Scientist: The target is Rho GTPase-activating protein gacQ from Dictyostelium discoideum: GSLPFLFEEELPTILVQTIDYLQLFGLQTPGIFRENGSLASIQSYRSLYDNDKPVNFPPHEAHVVASLLKAYLRELKVPLCTFEHYDMFIACESIADEKVKVELLKKVIAHLPPFNRKVMKYIFSFLQKVVENSNVNKMTPDALSIVFLPTILRPQANTDLEILQFTVEDSKSTKTLMSSILLNYDEIF

The starting nanobody, with both chains numbered sequentially, is: EVQLVESGGGLVQPGGSLRLSCAASGFNFEDGHAIHWVRRAPGKGEELVARIYPYWGSTYYADSVKGRFTISADISKNTAYLQMNSLRVEDTAVYYCARGFDEMVQESTYSLFDHWGQGTLVTVSS

Here is the predicted structure of the unmutated complex.
Amino acid sequence: GSLPFLFEEELPTILVQTIDYLQLFGLQTPGIFRENGSLASIQSYRSLYDNDKPVNFPPHEAHVVASLLKAYLRELKVPLCTFEHYDMFIACESIADEKVKVELLKKVIAHLPPFNRKVMKYIFSFLQKVVENSNVNKMTPDALSIVFLPTILRPQANTDLEILQFTVEDSKSTKTLMSSILLNYDEIF
Amino acid sequence: EVQLVESGGGLVQPGGSLRLSCAASGFNFEDGHAIHWVRRAPGKGEELVARIYPYWGSTYYADSVKGRFTISADISKNTAYLQMNSLRVEDTAVYYCARGFDEMVQESTYSLFDHWGQGTLVTVSS
């Protein structure tokens, strides 16, 4: 991917613009983040961002914009949750006591690089709104565990295809991380 | 436990029609899952035939069946269907119902399936 890991004090423009758009036009879209947008459109917008050109999303592009956000996160050289902390996130899933799990999640997230934590806080604040609309959009924490979590949490040295295959297998073993973070957002962030 | 049970296969002459059913249990179509029909012809690999997201109705068809096959779903019965019209000899295959999702990575779309049915045989011959 052409989208580097960014060390900035401010949130990346693509992140802010896609999330702003999705908060206005995507929260009621059935299958947002699950159904793919047009590949040609996604690639066109990626090119504009890569060349620092202005981007203006027209109405009714929610699937494209959601796909673009996922592509941005997936293509970071180092995933948002980092390779270093991957095993600790996975270990949180196996903790049966929810209070203990949340305390560990808070510590793991607090040890991320400060910019990564800032981006996570921003993304999960938005994902709370997606889940609040799940009666219409059908994007529950379980659905997000399958289609969104792999864009930010992945092991090192795997191909993109292999990571997707692990997502199917791992959904049975990582199904509560998304809901634990979302339901305990204020405590964790 | 997730289960998918196919039915409706059989022997039909070229030009005929069949309707396959996929009864699902262990999950609800209302939860936004995708249901796929995948076929395996003798001596060939697997081919994605059609996919539906039953809750919001989005569909996909392979070029080989477009215009001839229709995928649909009845949410109240938690059942998906494949109406196969204008059948050809090359449509002969075991047809499987599968749950999964499609994901776009780089320039490619991948279909990943977490549960499969047992399959139902469709034979198109004189």
């Amino acid at each position: 991917g052409s989208l580097p890991f960014l060390f900035e004090e401010e949130l990346p423009t693509i992140l802010v613009q896609t999330i702003d758009y999705l908060q206005l036009f995507g929260l009621q879209t059935p299958g947002i983040f699950r159904e793919n947008g047009s590949l040609a459109s996604i690639q066109s917008y990626r090119s504009l961002y890569d060349n620092d050109k202005p981007v203006n999303f027209p109405p009714h592009e929610a699937h494209v914009v959601a796909s673009l956000l996922k592509a941005y996160l997936r293509e970071l050289k180092v995933p948002l949750c980092t390779f270093e902390h991957y095993d600790m996130f996975i270990a949180c899933e196996s903790i049966a006591d929810e209070k203990v799990k949340v305390e560990l999640l808070k510590k793991v997230i607090a040890h991320l690089p400060p910019f990564n934590r800032k981006v996570m806080k921003y993304i999960f604040s938005f994902l709370q709104k997606v889940v609040e609309n799940s009666n219409v959009n059908k994007m529950t924490p379980d659905a997000l565990s399958i289609v969104f979590l792999p864009t930010i949490l992945r092991p090192q040295a795997n191909t993109d295809l292999e990571i997707l295959q692990f997502t199917v297998e791992d959904s049975k073993s990582t199904k509560t991380l998304m809901s634990s973070i979302l339901l305990n957002y204020d405590e964790i962030f | 436990e997730v289960q998918l049970v196919e039915s409706g296969g059989g022997l039909v002459q070229p030009g005929g029609s069949l309707r396959l059913s996929c009864a699902a249990s262990g999950f609800n179509f209302e939860d936004g899952h995708a249901i796929h029909w995948v076929r395996r012809a003798p001596g060939k690999g697997e081919e994605l035939v059609a996919r539906i997201y039953p809750y919001w109705g989005s569909t996909y068809y392979a070029d080989s069946v477009k215009g001839r096959f229709t995928i649909s779903a009845d949410i109240s019965k938690n059942t998906a269907y494949l109406q196969m019209n204008s059948l050809r000899v090359e449509d002969t295959a075991v047809y499987y119902c599968a749950r999964g999702f499609d994901e776009m990575v780089q320039e490619s779309t991948y279909s990943l399936f977490d549960h499969w049915g047992q399959g139902t045989l469709v034979t198109v011959s004189s």

Colleague: Every structure and binding outcome here is a computer prediction rather than a measurement.

Scientist: What does E30->Y + E107->S + F113->W do to the nanobody?

Colleague: In CDR1, the backbone of E30 hydrogen-bonds to target K138. In CDR3, E107 grazes target L39 and Q43, while F113 has no consistent partner. The calculation strongly disfavors this variant and finds no reliable pose, so the contacts cannot say which substitution is responsible. The start remains the parent sequence.

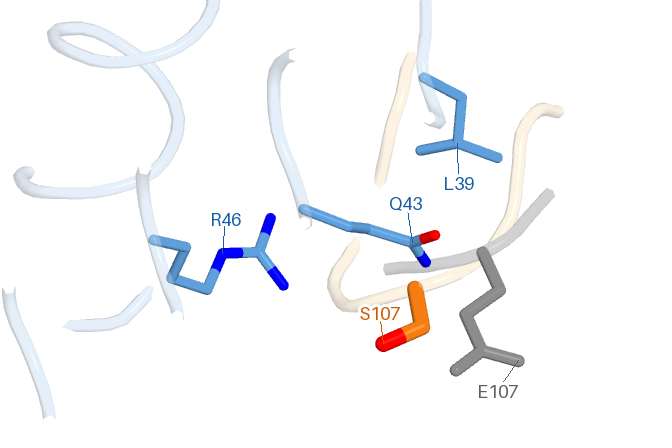
E107->S is shown with the old side chain in gray, the new one in orange, and target L39, Q43 and R46 in blue. In every panel, a dashed line is a polar contact in that particular model; some don't hold up in repeat predictions, and the text doesn't count them.

Scientist: What about G32->S + M104->L + E107->D?

Colleague: The backbone of G32, in CDR1, hydrogen-bonds to target R34. M104, in CDR3, rests against target N36 and L39, with a backbone hydrogen bond to R74, and E107 skims target L39 and Q43. This variant is strongly favored and becomes the parent sequence.

S32 adds a side-chain hydrogen bond to target R34 and contacts K138. L104 keeps methionine's contacts and gains a backbone hydrogen bond to target N36. D107 settles against target L39 and hydrogen-bonds to Q43. The added polar contacts probably help, though no substitution can be credited alone.

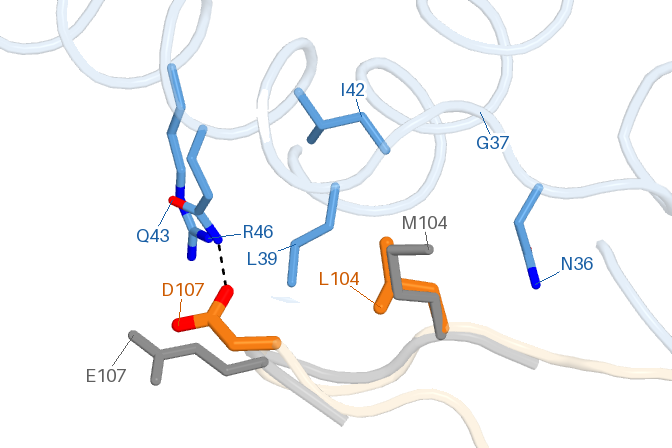
M104->L + E107->D is shown with target N36, G37, L39, I42, Q43 and R46.

Scientist: How does Q106->D + D107->E fare?

Colleague: Q106, in CDR3, only brushes target D160, while D107 engages target L39 and Q43. The pair is strongly disfavored, with no dependable pose. An aspartate near target D160 could be repelled, and the longer glutamate could misplace its carboxylate.

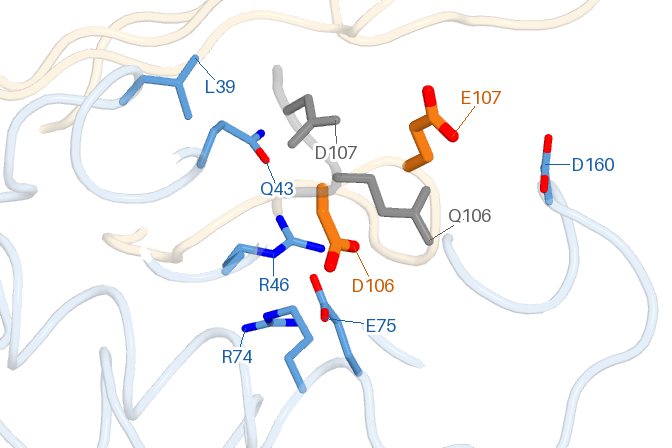
Q106->D + D107->E appears with target L39, Q43, R46, R74, E75 and D160.

Scientist: And D31->N + D107->E?

Colleague: D31, in CDR1, scarcely reaches target K138, and D107 has its hydrogen bond to target Q43. The calculation strongly disfavors this variant and cannot place it reliably. Losing a negative charge near lysine may matter, as may lengthening residue 107.

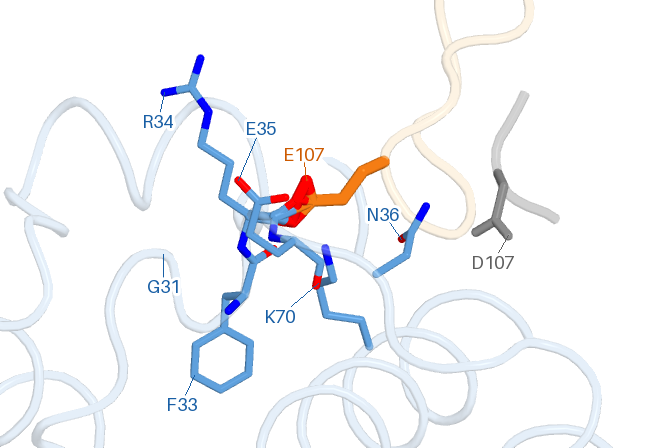
D107->E is shown with the old binder overlaid on the new pose, alongside target G31, F33, R34, E35, N36 and K70.

Scientist: What happens with E103->W?

Colleague: E103, in CDR3, forms salt bridges with K70 and R74 on a target helix and also contacts target L164. Its replacement is strongly disfavored, leaving no trustworthy pose. Tryptophan is bulky and cannot form salt bridges, so this single substitution suggests that the glutamate is an anchor.

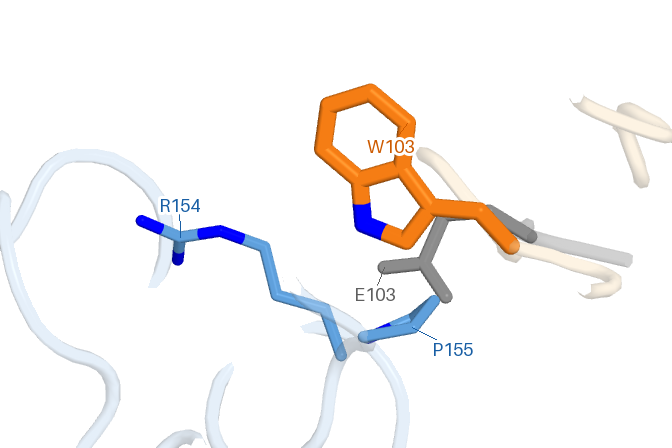
E103->W is shown with the old binder overlaid on the new pose, alongside target R154 and P155.

Scientist: How about D107->E + Y110->W?

Colleague: D107 meets target L39 and Q43, and Y110, further along CDR3, leans on target L161. The variant is strongly disfavored, and its placement is uncertain. Either enlarged side chain could disturb the fit against these helical residues.

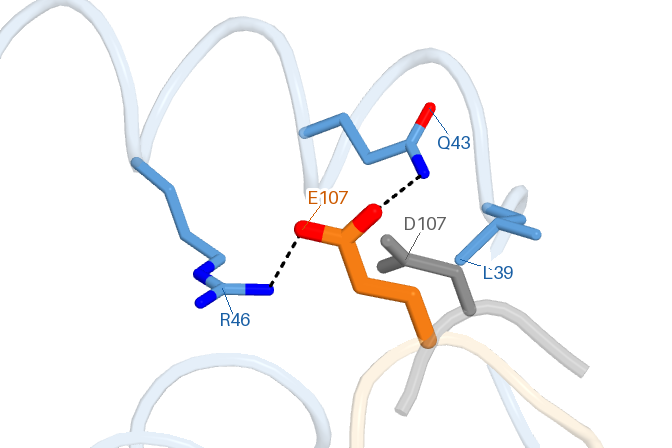
D107->E is drawn with target L39, Q43 and R46.

Scientist: What does D31->S + D107->E give?

Colleague: D31 lies at the fringe of target K138, with D107 against target L39 and Q43. The calculation strongly disfavors it, again without a credible pose. D107->E is the common suspect in four such variants, although it never appears alone. The starting design does dock with E107, so the cost of an extra methylene may depend on the surrounding residues.

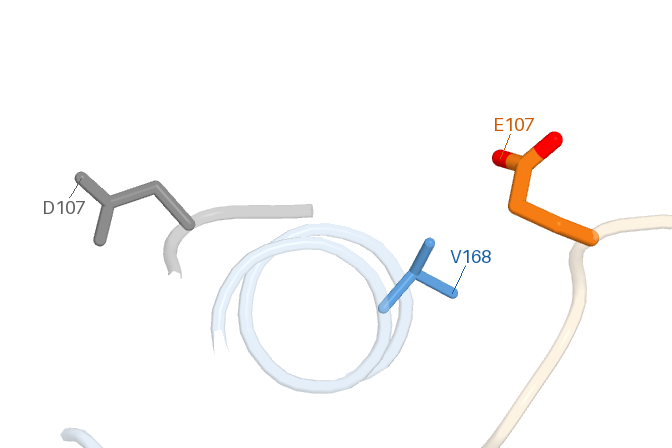
D107->E is shown with the old binder overlaid on the new pose, alongside target V168.

Scientist: And F101->Y + V105->I?

Colleague: Both are in CDR3. F101 lies against target R34 and the nonpolar I146, V147, L164 and V168, while V105 touches target R74. This variant is favored and becomes the parent sequence.

Y101 retains target R34, I146 and V147, and I105 reaches L164 as well as R74. Binder E103 and Y110 lose contact with target L164 and L161, respectively. Isoleucine may fill the nonpolar space better, or tyrosine may suit the polar edge near the arginine, but their effects are not separated.

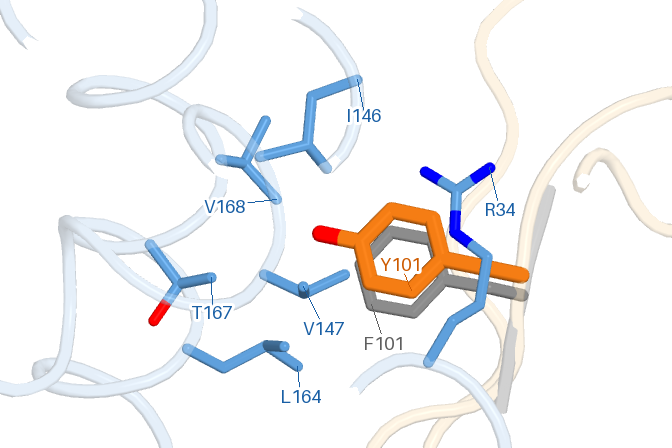
F101->Y is shown among target R34, I146, V147, L164, T167 and V168.

Scientist: What comes of D107->M + L112->K?

Colleague: In this parent sequence, D107 has a salt bridge to target R46 besides its L39 and Q43 contacts. L112, in CDR3, covers target L164 and V168. The pair is strongly disfavored, and no reliable pose emerges. Methionine gives up a charge pair and lysine brings charge to a hydrophobic patch, so either could be costly.

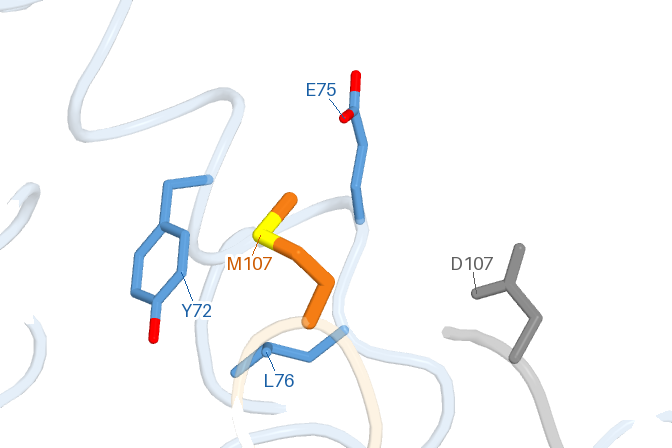
D107->M is shown with the old binder overlaid on the new pose, alongside target Y72, E75 and L76.

Scientist: What about W56->N?

Colleague: W56, in CDR2, spreads over target loop residues P30, G31 and E35, and hydrogen-bonds to E35. The calculation strongly disfavors the substitution. N56 still bonds to target E35, but the ring's packing disappears, the pose shifts, and binder S58 loses its own bond to E35. New CDR1 contacts do not compensate. This loop seems to need a broad surface as well as a hydrogen bond.

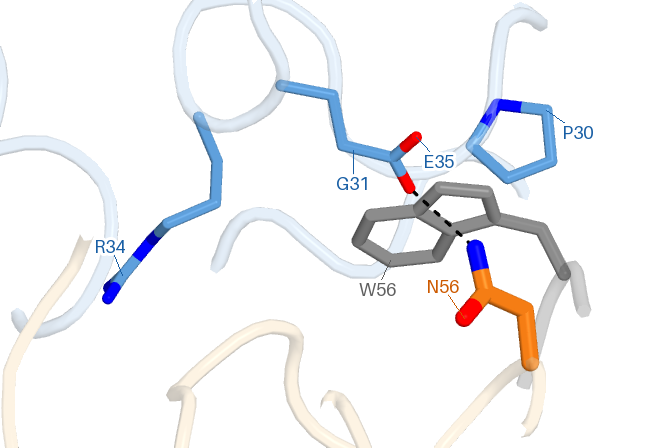
W56->N appears with target P30, G31, R34 and E35.

Scientist: How does E30->Q compare?

Colleague: E30 now makes only glancing contact with target K138. The variant is disfavored. Q30 is just as peripheral, but binder S32 loses a hydrogen bond to the backbone of target K138, and CDR3 loses contacts with target L164 and D160. Attraction between glutamate and lysine may help position CDR1, though the direct contacts do not explain the result.

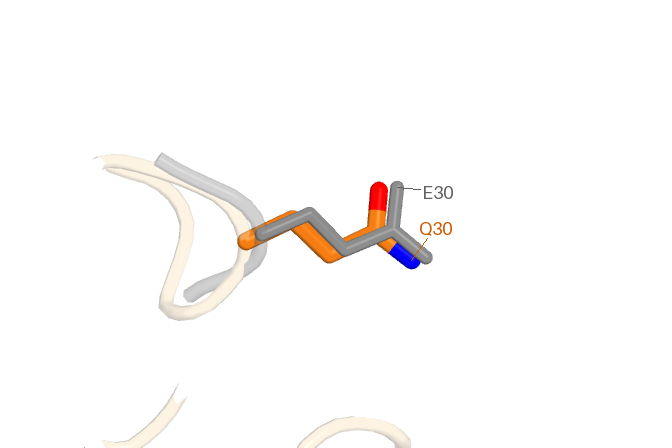
E30->Q is shown with no target residue near enough to draw.

Scientist: And H33->Y + L112->I?

Colleague: H33, in CDR1, just grazes target R34, and L112 sits on target L164 and V168. The calculation slightly favors this variant, making it the parent sequence. Y33 rests against target R34, while I112 keeps only V168, and binder I105 loses target L164. A larger ring against the arginine may narrowly outweigh the lost packing, but neither substitution is isolated.

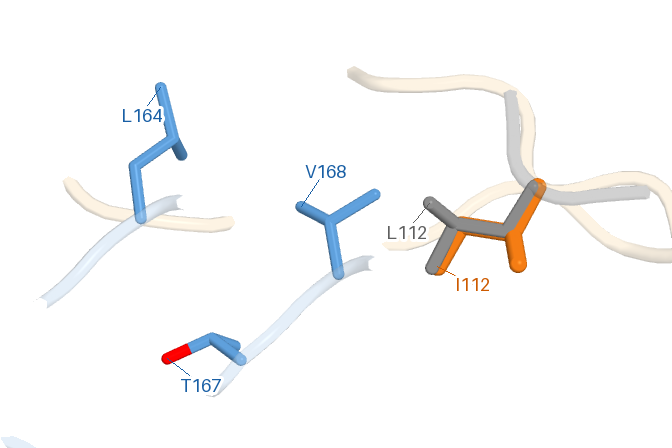
L112->I is drawn with target L164, T167 and V168.

Scientist: What does E30->S + Y53->W do?

Colleague: E30 brushes target K138, and Y53, in CDR2, lies against target R34. This pair is strongly disfavored. S30 has no stable contact, while W53 touches both target R34 and E35. Binder S32 loses its side-chain bond to target R34 and its packing with K138, and binder Y33 trades target R34 for I146. The larger ring may crowd the arginine, and the lost charge at position 30 may contribute, as E30->Q suggests.

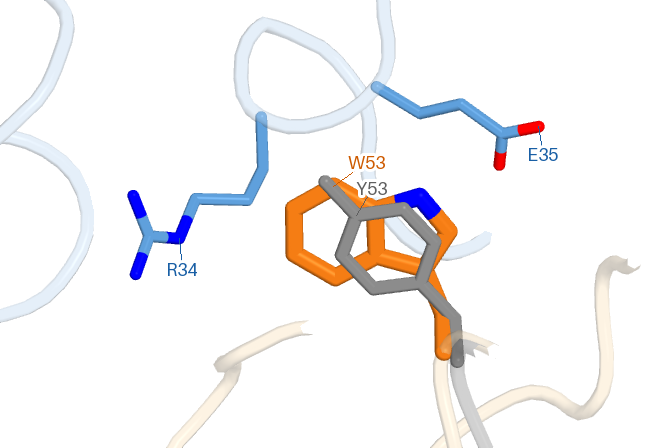
Y53->W is shown with target R34 and E35.

Scientist: What about Y33->Q?

Colleague: The Y33 ring rests on target R34. Glutamine is disfavored by the calculation. Q33 hydrogen-bonds to target R34, and binder Y53 gains a bond to that residue's backbone, but binder Y55 loses one to the backbone of target V136. Aromatic packing appears more useful here than an extra polar contact.

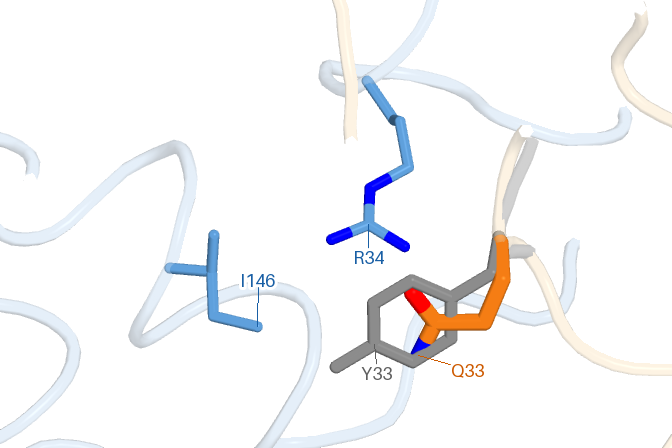
Y33->Q appears with target R34 and I146.

Scientist: Which variant ranks highest overall?

Colleague: It carries G32->S + H33->Y + F101->Y + M104->L + V105->I + E107->D + L112->I, has a confidently predicted interface, and is strongly favored over the start: EVQLVESGGGLVQPGGSLRLSCAASGFNFEDSYAIHWVRRAPGKGEELVARIYPYWGSTYYADSVKGRFTISADISKNTAYLQMNSLRVEDTAVYYCARGYDELIQDSTYSIFDHWGQGTLVTVSS

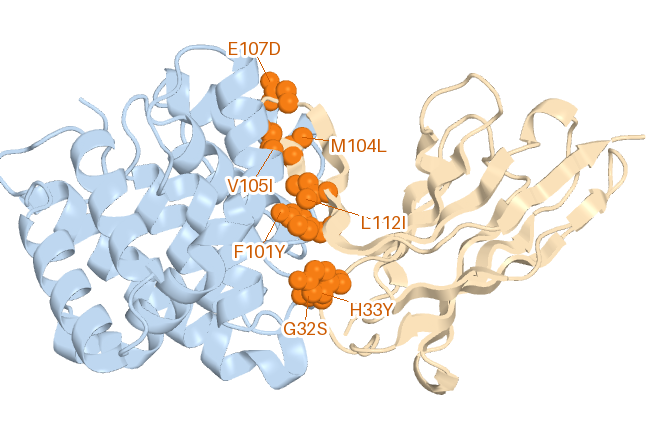
The final complex shows the target in pale blue and the binder in pale orange, with side chains that differ from the start as orange spheres.

Scientist: So what does this target want from a binder?

Colleague: The predictions favor acidic CDR3 residues facing basic residues on the target's helices: glutamate at 103 for target K70 and R74, and the shorter aspartate at 107 for target Q43 and R46. Around them, binder Y101, L104, I105, Y110 and I112 supply aromatic and aliphatic packing against a target surface that includes L39, I146, V147, L164, T167 and V168.

At the target's loops, they favor tryptophan at 56 over target P30, G31 and E35, a small hydrogen-bonding serine at 32 with tyrosines at 33 and 53 around target R34, and a negative charge at 30.

Single substitutions argue against removing the charge at 103 or 30, or the ring at 56 or 33. Combined substitutions suggest, less certainly, avoiding a longer or neutral residue at 107, a charge at 112 and a bulkier ring at 53.